What a nanobody needs to hold a heavy metal-associated domain

The target is a heavy metal-associated domain-containing protein from Pigmentibacter: MFEKLKELFKKDSIENVSVFTLNIEGMNCNSCVNKISKELNSVRVISKYSVFLDKKLVVIEIKDENKIDEVINVINNLGYKVKLLN
The binder is a nanobody, numbered here straight along its chain, and its starting sequence is: QVQLVESGGGLVQAGGSLRLSCAASGFTTNSYIVHWYRQAPGKEREWVAAIYAINGRTHYADSVKGRFTISRDNAKNTVYLQMNSLKPEDTAVYYCNVLDWGGSPIGYDYWGQGTQVTVSS

The predicted pose of the binder on its target:
Amino acid sequence: MFEKLKELFKKDSIENVSVFTLNIEGMNCNSCVNKISKELNSVRVISKYSVFLDKKLVVIEIKDENKIDEVINVINNLGYKVKLLN
Amino acid sequence: QVQLVESGGGLVQAGGSLRLSCAASGFTTNSYIVHWYRQAPGKEREWVAAIYAINGRTHYADSVKGRFTISRDNAKNTVYLQMNSLKPEDTAVYYCNVLDWGGSPIGYDYWGQGTQVTVSS
């Protein structure tokens, strides 16, 4: 009973939201932004993101920080070189 | 409307300290990152430090780690850069920059006017 109750309280209190900043080499134009945005919109663990073309950055809020490599791989597979800055 | 005002620059001897301030107004959420950049004469602007408003996480350029500390006062909506053990190579105009990532898919950034830091040998 107590152990089961402890697990329920842990579950109710544990939405960890992490924010990452990625440098995107090769993101030089609006069509790059559109391509990246289209892929990011399909990634379910992303709760929100913003693209900063002038700075070649994407800021991504994700629900599971252990999945940041999945996000990096999605962008790499589009042909961009991605560096995690945080 | 978003406004950024830097202050705290000045002349200081090598080994000394200064604290810069960036007062931010007009933000409606904590979905922003405050950066400090600096630009020395004849050089490109370089990144110095960052603080995430949402969770307080901080990051530093290697050249300032251990000497500079970025912090945020939520009540005043002000970000500070404490600069210790200053060197002549820290001489630059220091700029506050905010990345607003609250909107989608396009983020916006804002710049302050800059504050001069001069470190004499």

Every structure and every binding outcome described here was computed by a prediction model; none was measured.

Is predicted binding to the target diminished in the L99F variant, where a CDR3 leucine becomes phenylalanine? Yes, severely, and the working design stays as it was. In that design, the binder's L99 packs against the target's F52 and K55. With F99 the model finds no placement of the binder that it trusts, so there are no new contacts to read. Phenylalanine is just as greasy as leucine but larger and flat, so a plausible inference is that this spot is particular about shape and not only about hydrophobicity.

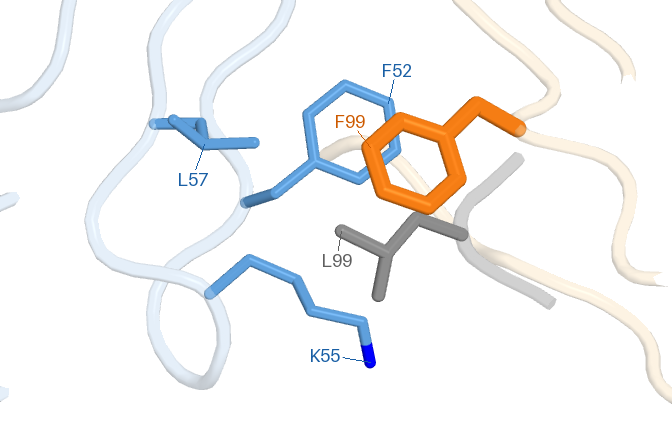
L99F, with the old side chain in gray, the new one in orange and the target's F52, K55 and L57 in blue. Each close-up shows one of several predicted models, with close polar atoms joined by dashes; the text goes by what most predictions agree on, which may be fewer bonds.

Should G102L, also in CDR3, go into the affinity-maturation round? No; it seems to undermine binding badly in the model's view, and G102 is kept. This glycine only grazes the target's K48 and S50, so it looks like a place with room to fill. Yet once leucine is there, the model no longer commits to any pose. The likely problem is bulk: glycine has no side chain at all, and leucine puts a sizeable one where the loop runs close to the target.

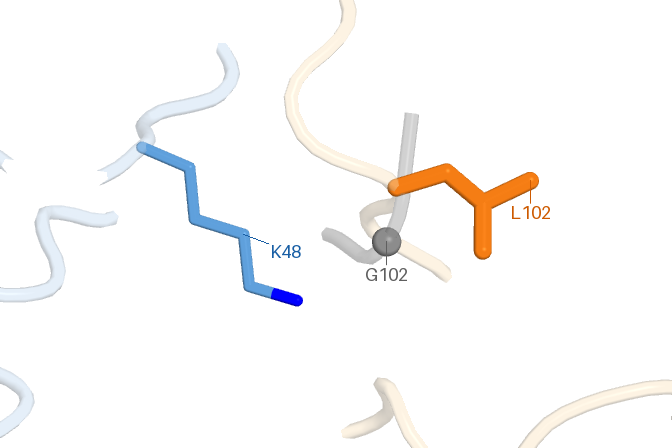
G102L beside the target's K48.

Does W101D improve binding, or is it a liability? It's a liability, and a large one by prediction, so W101 stays. This CDR3 tryptophan has the widest reach in the working design: its side chain packs among the target's V19, K48, F52, V59 and E61, and its backbone hydrogen-bonds to S50. The aspartate variant has no reliable pose. Aspartate is small and negatively charged, which probably suits neither the nonpolar V19, F52 and V59 nor the like-charged E61.

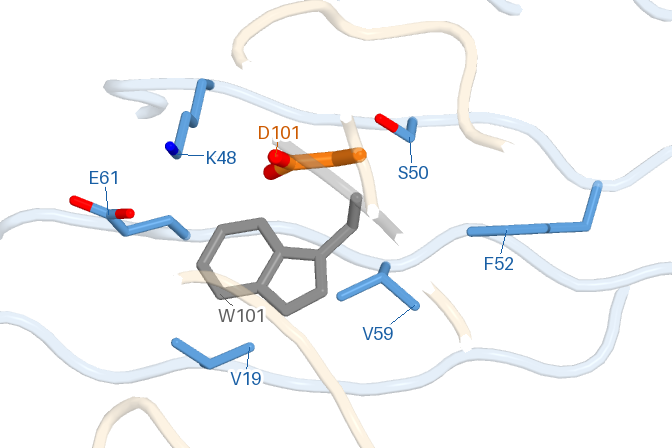
W101D, laid onto the earlier design's pose, with the target's V19, K48, S50, F52, V59 and E61.

Is predicted binding diminished in the G102H variant, which returns to the CDR3 glycine with a different side chain? Yes, diminished, though not as drastically as with leucine, and the glycine is retained. This time the binder does get a pose, and H102 grazes the target's K48 and S50 just as G102 did. The added imidazole therefore earns no new contact. Taken with G102L, this suggests that size is the trouble at position 102, whether the side chain is greasy or polar.

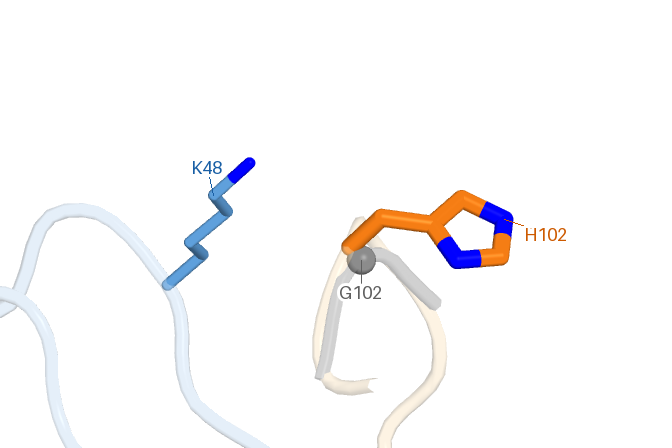
G102H beside the target's K48.

Should I106Y go into the affinity-maturation round? Optional; predicted binding seems about the same, and the working design continues with I106. The CDR3 isoleucine has only light contact with the target's V33, S50 and V51. Tyrosine does more there, packing on V33 and hydrogen-bonding to N30. Meanwhile the neighbouring P105 of the binder loses its packing on the target's Y49. One reading is that the gain and the loss roughly cancel, a reminder that a new hydrogen bond is not automatically a net profit.

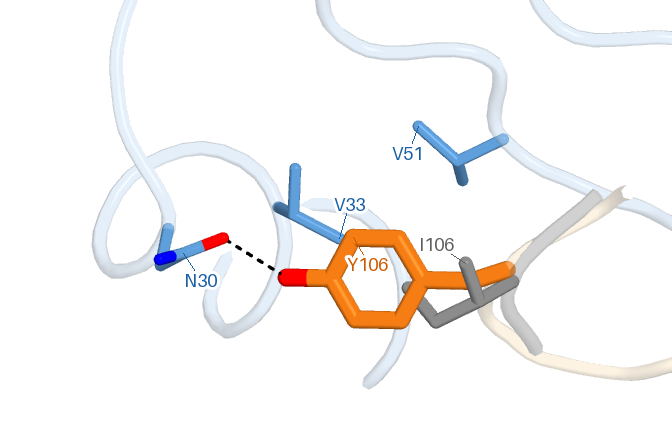
I106Y with the target's N30, V33 and V51.

Do N97G and S104T, made together in CDR3, improve binding, or are they a liability? They're a liability, with a large predicted loss, and neither is carried forward. Both residues touch the target only lightly in the working design, N97 near K55 and S104 near Y49 and S50. With the pair in place, the model has no pose it can stand behind. Glycine can loosen a loop and threonine is bulkier than serine, so either could be responsible. This variant cannot say which.

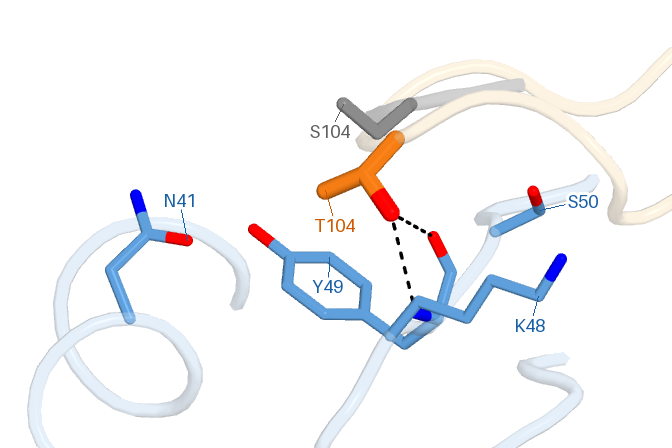
S104T with the target's N41, K48, Y49 and S50.

Is predicted binding diminished in the D100S variant, where a charged CDR3 residue becomes a small neutral one? No, it is about undiminished, but with no gain the working design keeps D100. Either residue merely brushes the target's S50 and F52. The changes are nearby: the binder's S31 and W101 each gain a hydrogen bond to the target's E61, and W101 packs on S50, while the backbone hydrogen bonds from W101 and G103 to S50 disappear. The exchange looks roughly even, and the negative charge at 100 seems dispensable.

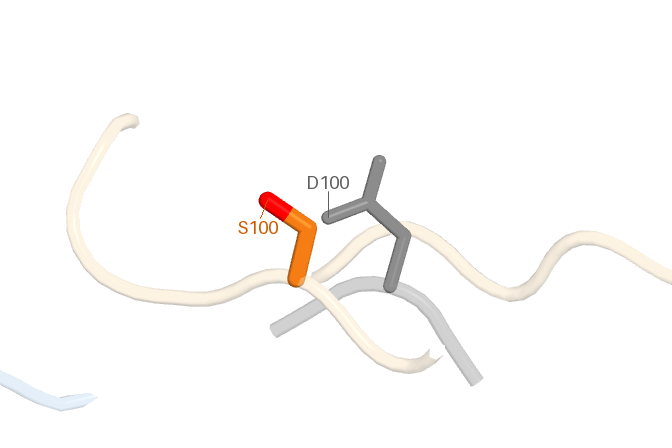
D100S, where no target residue is close enough to be drawn.

Should Y52F, in CDR2, go into the affinity-maturation round? No; it seems to undermine binding in the prediction, and Y52 stays. The substitution removes a single hydroxyl group and leaves the aromatic ring. The working design's Y52 packs on the target's V19 and N86 and hydrogen-bonds to T21. F52 in the binder keeps only the packing on V19. Since phenylalanine cannot make the tyrosine's hydrogen bond, the lost hydroxyl is the natural suspect: this position appears to want an aromatic ring with a polar end.

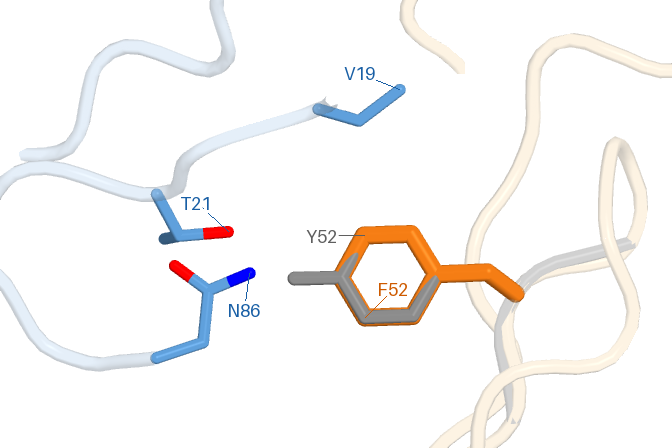
Y52F, with the old binder laid onto the new pose, and the target's V19, T21 and N86.

Do H59S in CDR2 and W101V in CDR3, tried together, improve binding, or are they a liability? They're a liability by prediction, and both original residues remain. The binder shifts on the target. S59 still packs on N86 and its side chain gains a hydrogen bond to the backbone of L85, while the binder's H35 and W47 pick up new packing around T21 and L85. Against that, V101 reaches only V19, and contacts from S31, I33 and Y52 to K48, V59 and T21 are lost. Valine's smaller, nonaromatic side chain may be what gives up so much at 101, but with two substitutions the blame cannot be assigned firmly.

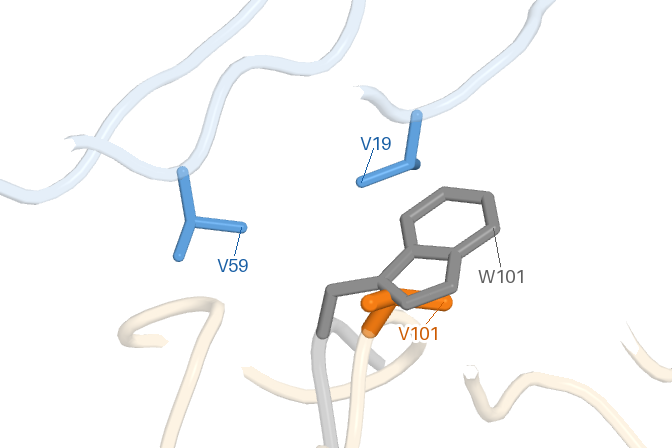
W101V, with the old binder laid onto the new pose, and the target's V19 and V59.

Is predicted binding diminished in the S104D variant, again in CDR3? Yes, diminished, so S104 is kept. The contacts alone would suggest otherwise. S104 only skims the target's Y49 and S50, whereas D104 forms a backbone hydrogen bond to S50, and the binder's Y52 adds one to N86. Nothing listed as lost accounts for the decline. The new negative charge may be unwelcome in this part of the loop, but that is a guess; the safer lesson is that counting hydrogen bonds does not predict the result.

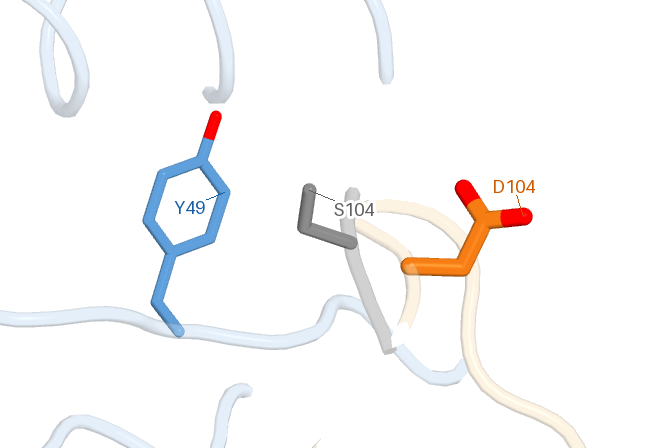
S104D beside the target's Y49.

Should R57E, a charge reversal in CDR2, go into the affinity-maturation round? Optional; binding seems unaffected in the prediction, and the working design keeps R57. The arginine lies near the target's E65 without making much of it. Glutamate instead hydrogen-bonds to N86, and the binder's Y52 gains a bond to the same residue. On the other side of the ledger, the binder's D109 now sits close to the target's D54, and two negative charges repel. That may be why the extra hydrogen bonds bring no visible benefit.

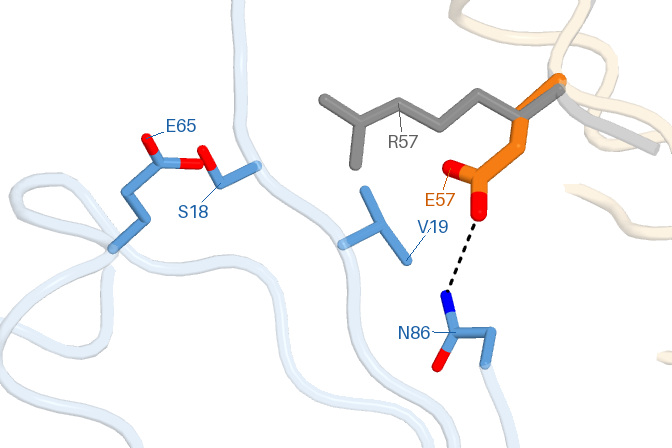
R57E with the target's S18, V19, E65 and N86.

Does Y108L, near the end of CDR3, improve binding, or is it a liability? It's a liability according to the model, and Y108 remains. Neither tyrosine nor leucine does more than graze the target's F52. Around them, W101 gains packing on S50, and the backbone hydrogen bond to S50 passes from the binder's G103 to its S104. These shifts look nearly balanced, so the contacts don't explain the drop. Leucine does lack tyrosine's polar hydroxyl, which may matter at this lightly touched edge.

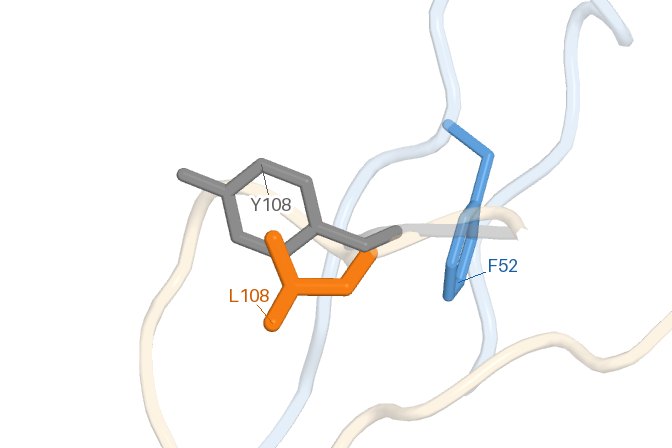
Y108L beside the target's F52.

Is predicted binding diminished in the G107P variant? Yes, greatly, and the CDR3 glycine is kept. In the working design G107 pairs backbone to backbone with the target's V51 through a hydrogen bond, as the binder's P105 also does. With proline at 107, the model cannot place the binder with any assurance. Proline's ring stiffens the backbone and removes the N–H that other residues have, so it is probably a poor fit where the backbone itself does the binding.

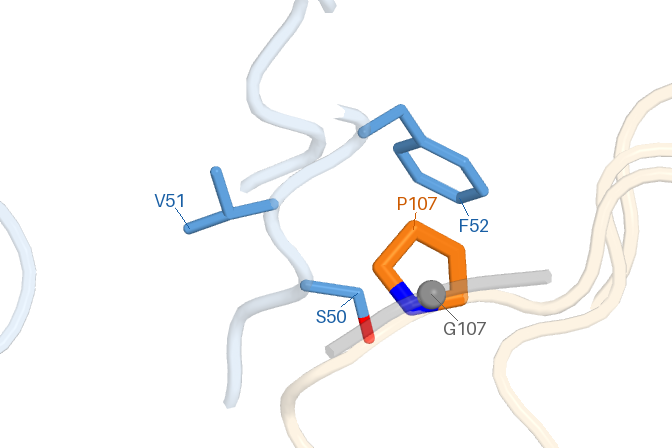
G107P, laid onto the earlier design's pose, with the target's S50, V51 and F52.

Should L99F and G107S go into the affinity-maturation round as a pair? No; together they seem to undermine binding heavily, by prediction, and the working design keeps L99 and G107. Again no dependable pose emerges, so the fate of L99's packing on the target's F52 and K55, and of G107's backbone bond to V51, can't be read. L99F was already this damaging alone, which makes it a sufficient explanation. Whether serine would be tolerated at 107 stays open.

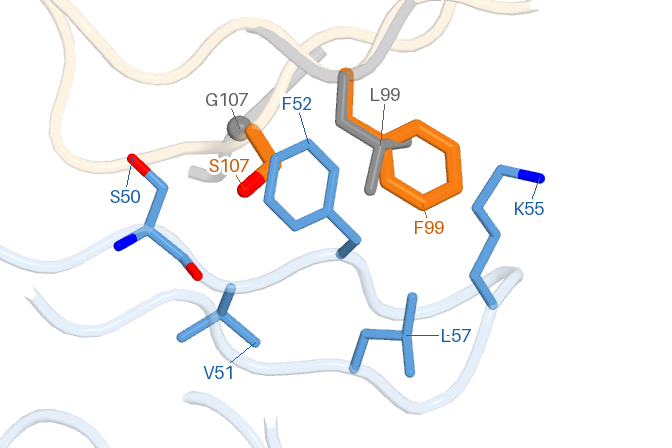
L99F and G107S, laid onto the earlier design's pose, with the target's S50, V51, F52, K55 and L57.

Does D100V, at the CDR3 position where serine was tried before, improve binding, or is it a liability? It improves predicted binding, and V100 joins the working design. Like aspartate and serine, valine only brushes the target's S50 and F52. Nearby, W101 gains packing on S50 and a hydrogen bond to E61, and the binder's Y37 packs on K55; the backbone bonds from W101 and G103 to S50 go, as does D109's packing on K55. Much of this also happened with serine, without a gain. What sets valine apart is its nonpolar side chain, so position 100 may simply prefer a greasy residue.

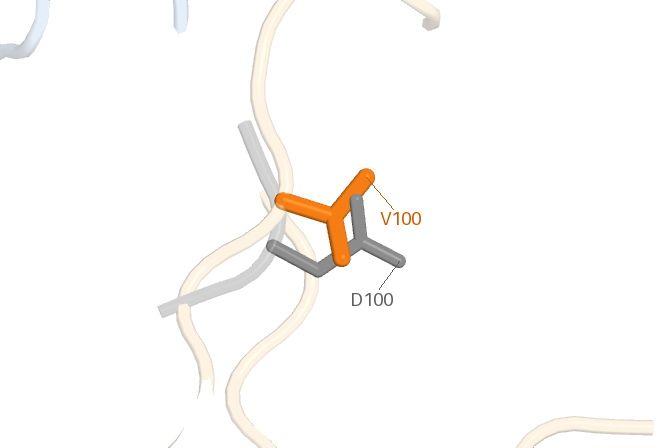
D100V, where no target residue is close enough to be drawn.

Is predicted binding diminished in the W101Y variant, built on the design that now carries V100? No; it is enhanced, and Y101 is carried forward. The tyrosine packs on the target's V19, K48, F52, V59 and E61, and keeps the hydrogen bond to E61 that W101 had formed in this design. D109 of the binder packs on K55 again, while Y37 lets go of it. Tyrosine is smaller than tryptophan but still aromatic, with a polar hydroxyl, a combination that seems to suit a site where nonpolar residues sit beside a charged one. Aspartate lacked the ring, and so did valine in its paired variant.

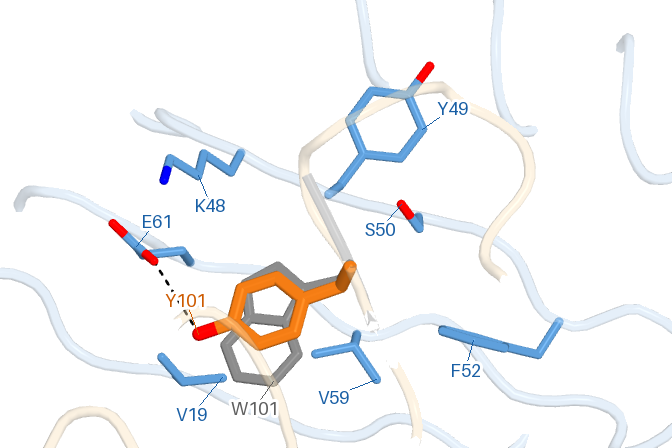
W101Y with the target's V19, K48, Y49, S50, F52, V59 and E61.

Should S31R in CDR1 and S104G in CDR3 go into the affinity-maturation round together? Yes; the pair seems to boost binding in the prediction, and both enter the working design. S31 had a hydrogen bond to the target's K48. R31 packs on K48 and forms a salt bridge with E61, a pairing of opposite charges that plausibly helps. At 104, glycine keeps the backbone hydrogen bond to S50 that serine was making, since that bond never needed the side chain. The two were not tested apart, so the credit is shared.

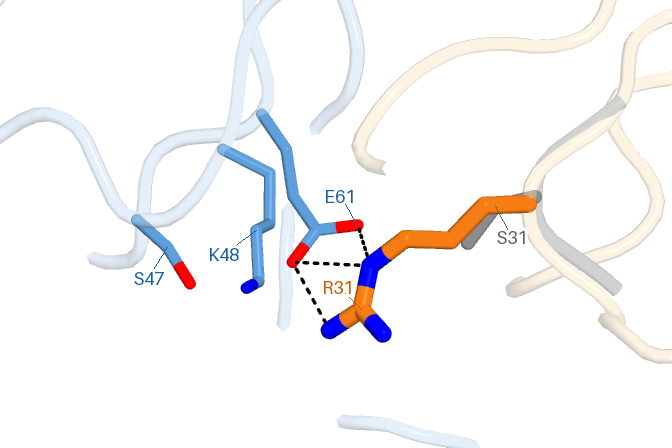
S31R with the target's S47, K48 and E61.

Does Y108Q improve binding, or is it a liability? Neither; it's neutral by prediction, and Y108 stays in the working design. Glutamine grazes the target's F52 as lightly as tyrosine does, and no other contact changes. Losing the aromatic ring appears to cost nothing here, which fits a position at the margin of the interface. Glutamine is polar, as tyrosine partly is, and leucine, which did worse in the earlier design, is not.

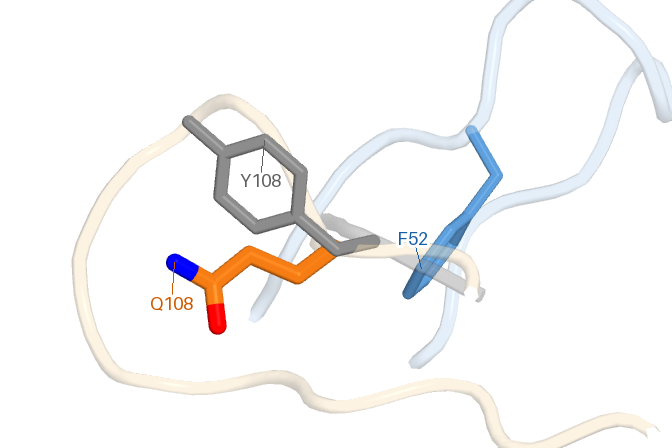
Y108Q beside the target's F52.

Is predicted binding diminished in the Y108K variant, which puts a positive charge at the same place? No, it is about undiminished, and the working design again keeps its tyrosine. K108 has the same faint contact with the target's F52 and gains no partner for its charge. A charge without a partner has little to offer, which may be why nothing improves.

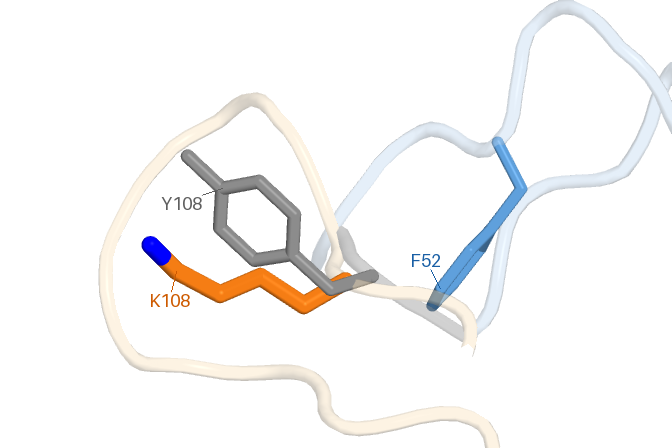
Y108K beside the target's F52.

The best design overall is therefore the one carrying S31R, D100V, W101Y and S104G, predicted to bind far better than the starting nanobody: QVQLVESGGGLVQAGGSLRLSCAASGFTTNRYIVHWYRQAPGKEREWVAAIYAINGRTHYADSVKGRFTISRDNAKNTVYLQMNSLKPEDTAVYYCNVLVYGGGPIGYDYWGQGTQVTVSS

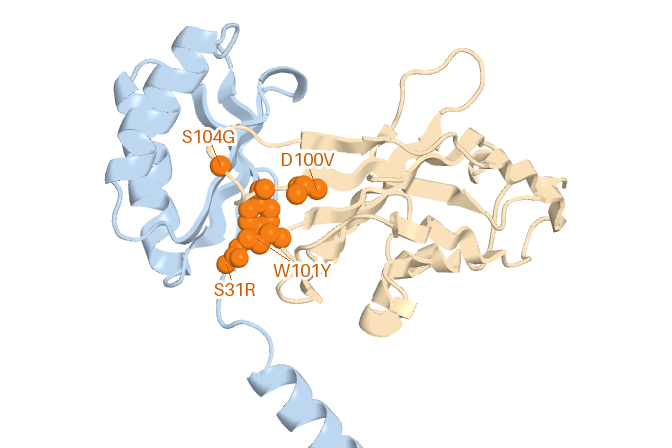
The whole final complex, with the target in pale blue, the binder in pale orange and the side chains that differ from the start as orange spheres.

What does this target want from a binder? The predictions favor a CDR3 that lies along the target's strand from K48 to F52 and pairs with it through the backbone. In the final design G102 and G104 bond to S50 this way, and P105 and G107 to V51. Keep 102 as glycine, since both larger side chains tried there did worse. Keep 104 small: aspartate hurt, threonine failed in a pair, and glycine arrived in a successful pair. Avoid proline at 107.

Position 101 calls for a large aromatic side chain among V19, F52 and V59, and tyrosine, which also hydrogen-bonds to E61, is favored over tryptophan. Position 99 favors leucine against F52 and K55, not phenylalanine. Position 100 favors valine over aspartate or serine, although its direct contacts don't show why.

In CDR2, Y52 should keep its hydroxyl for T21 as well as its ring for V19. In CDR1, a positive side chain at 31 can answer E61, though arginine's own share of the gain is unproven. D109 offers the reverse match, a negative charge for K55.

The edges are more forgiving. Glutamate at 57 and tyrosine at 106 change little, as do glutamine and lysine at 108, where leucine is the one to avoid. Above all, the predictions favor judging a substitution by the whole interface, because several variants here gained a contact and became no better.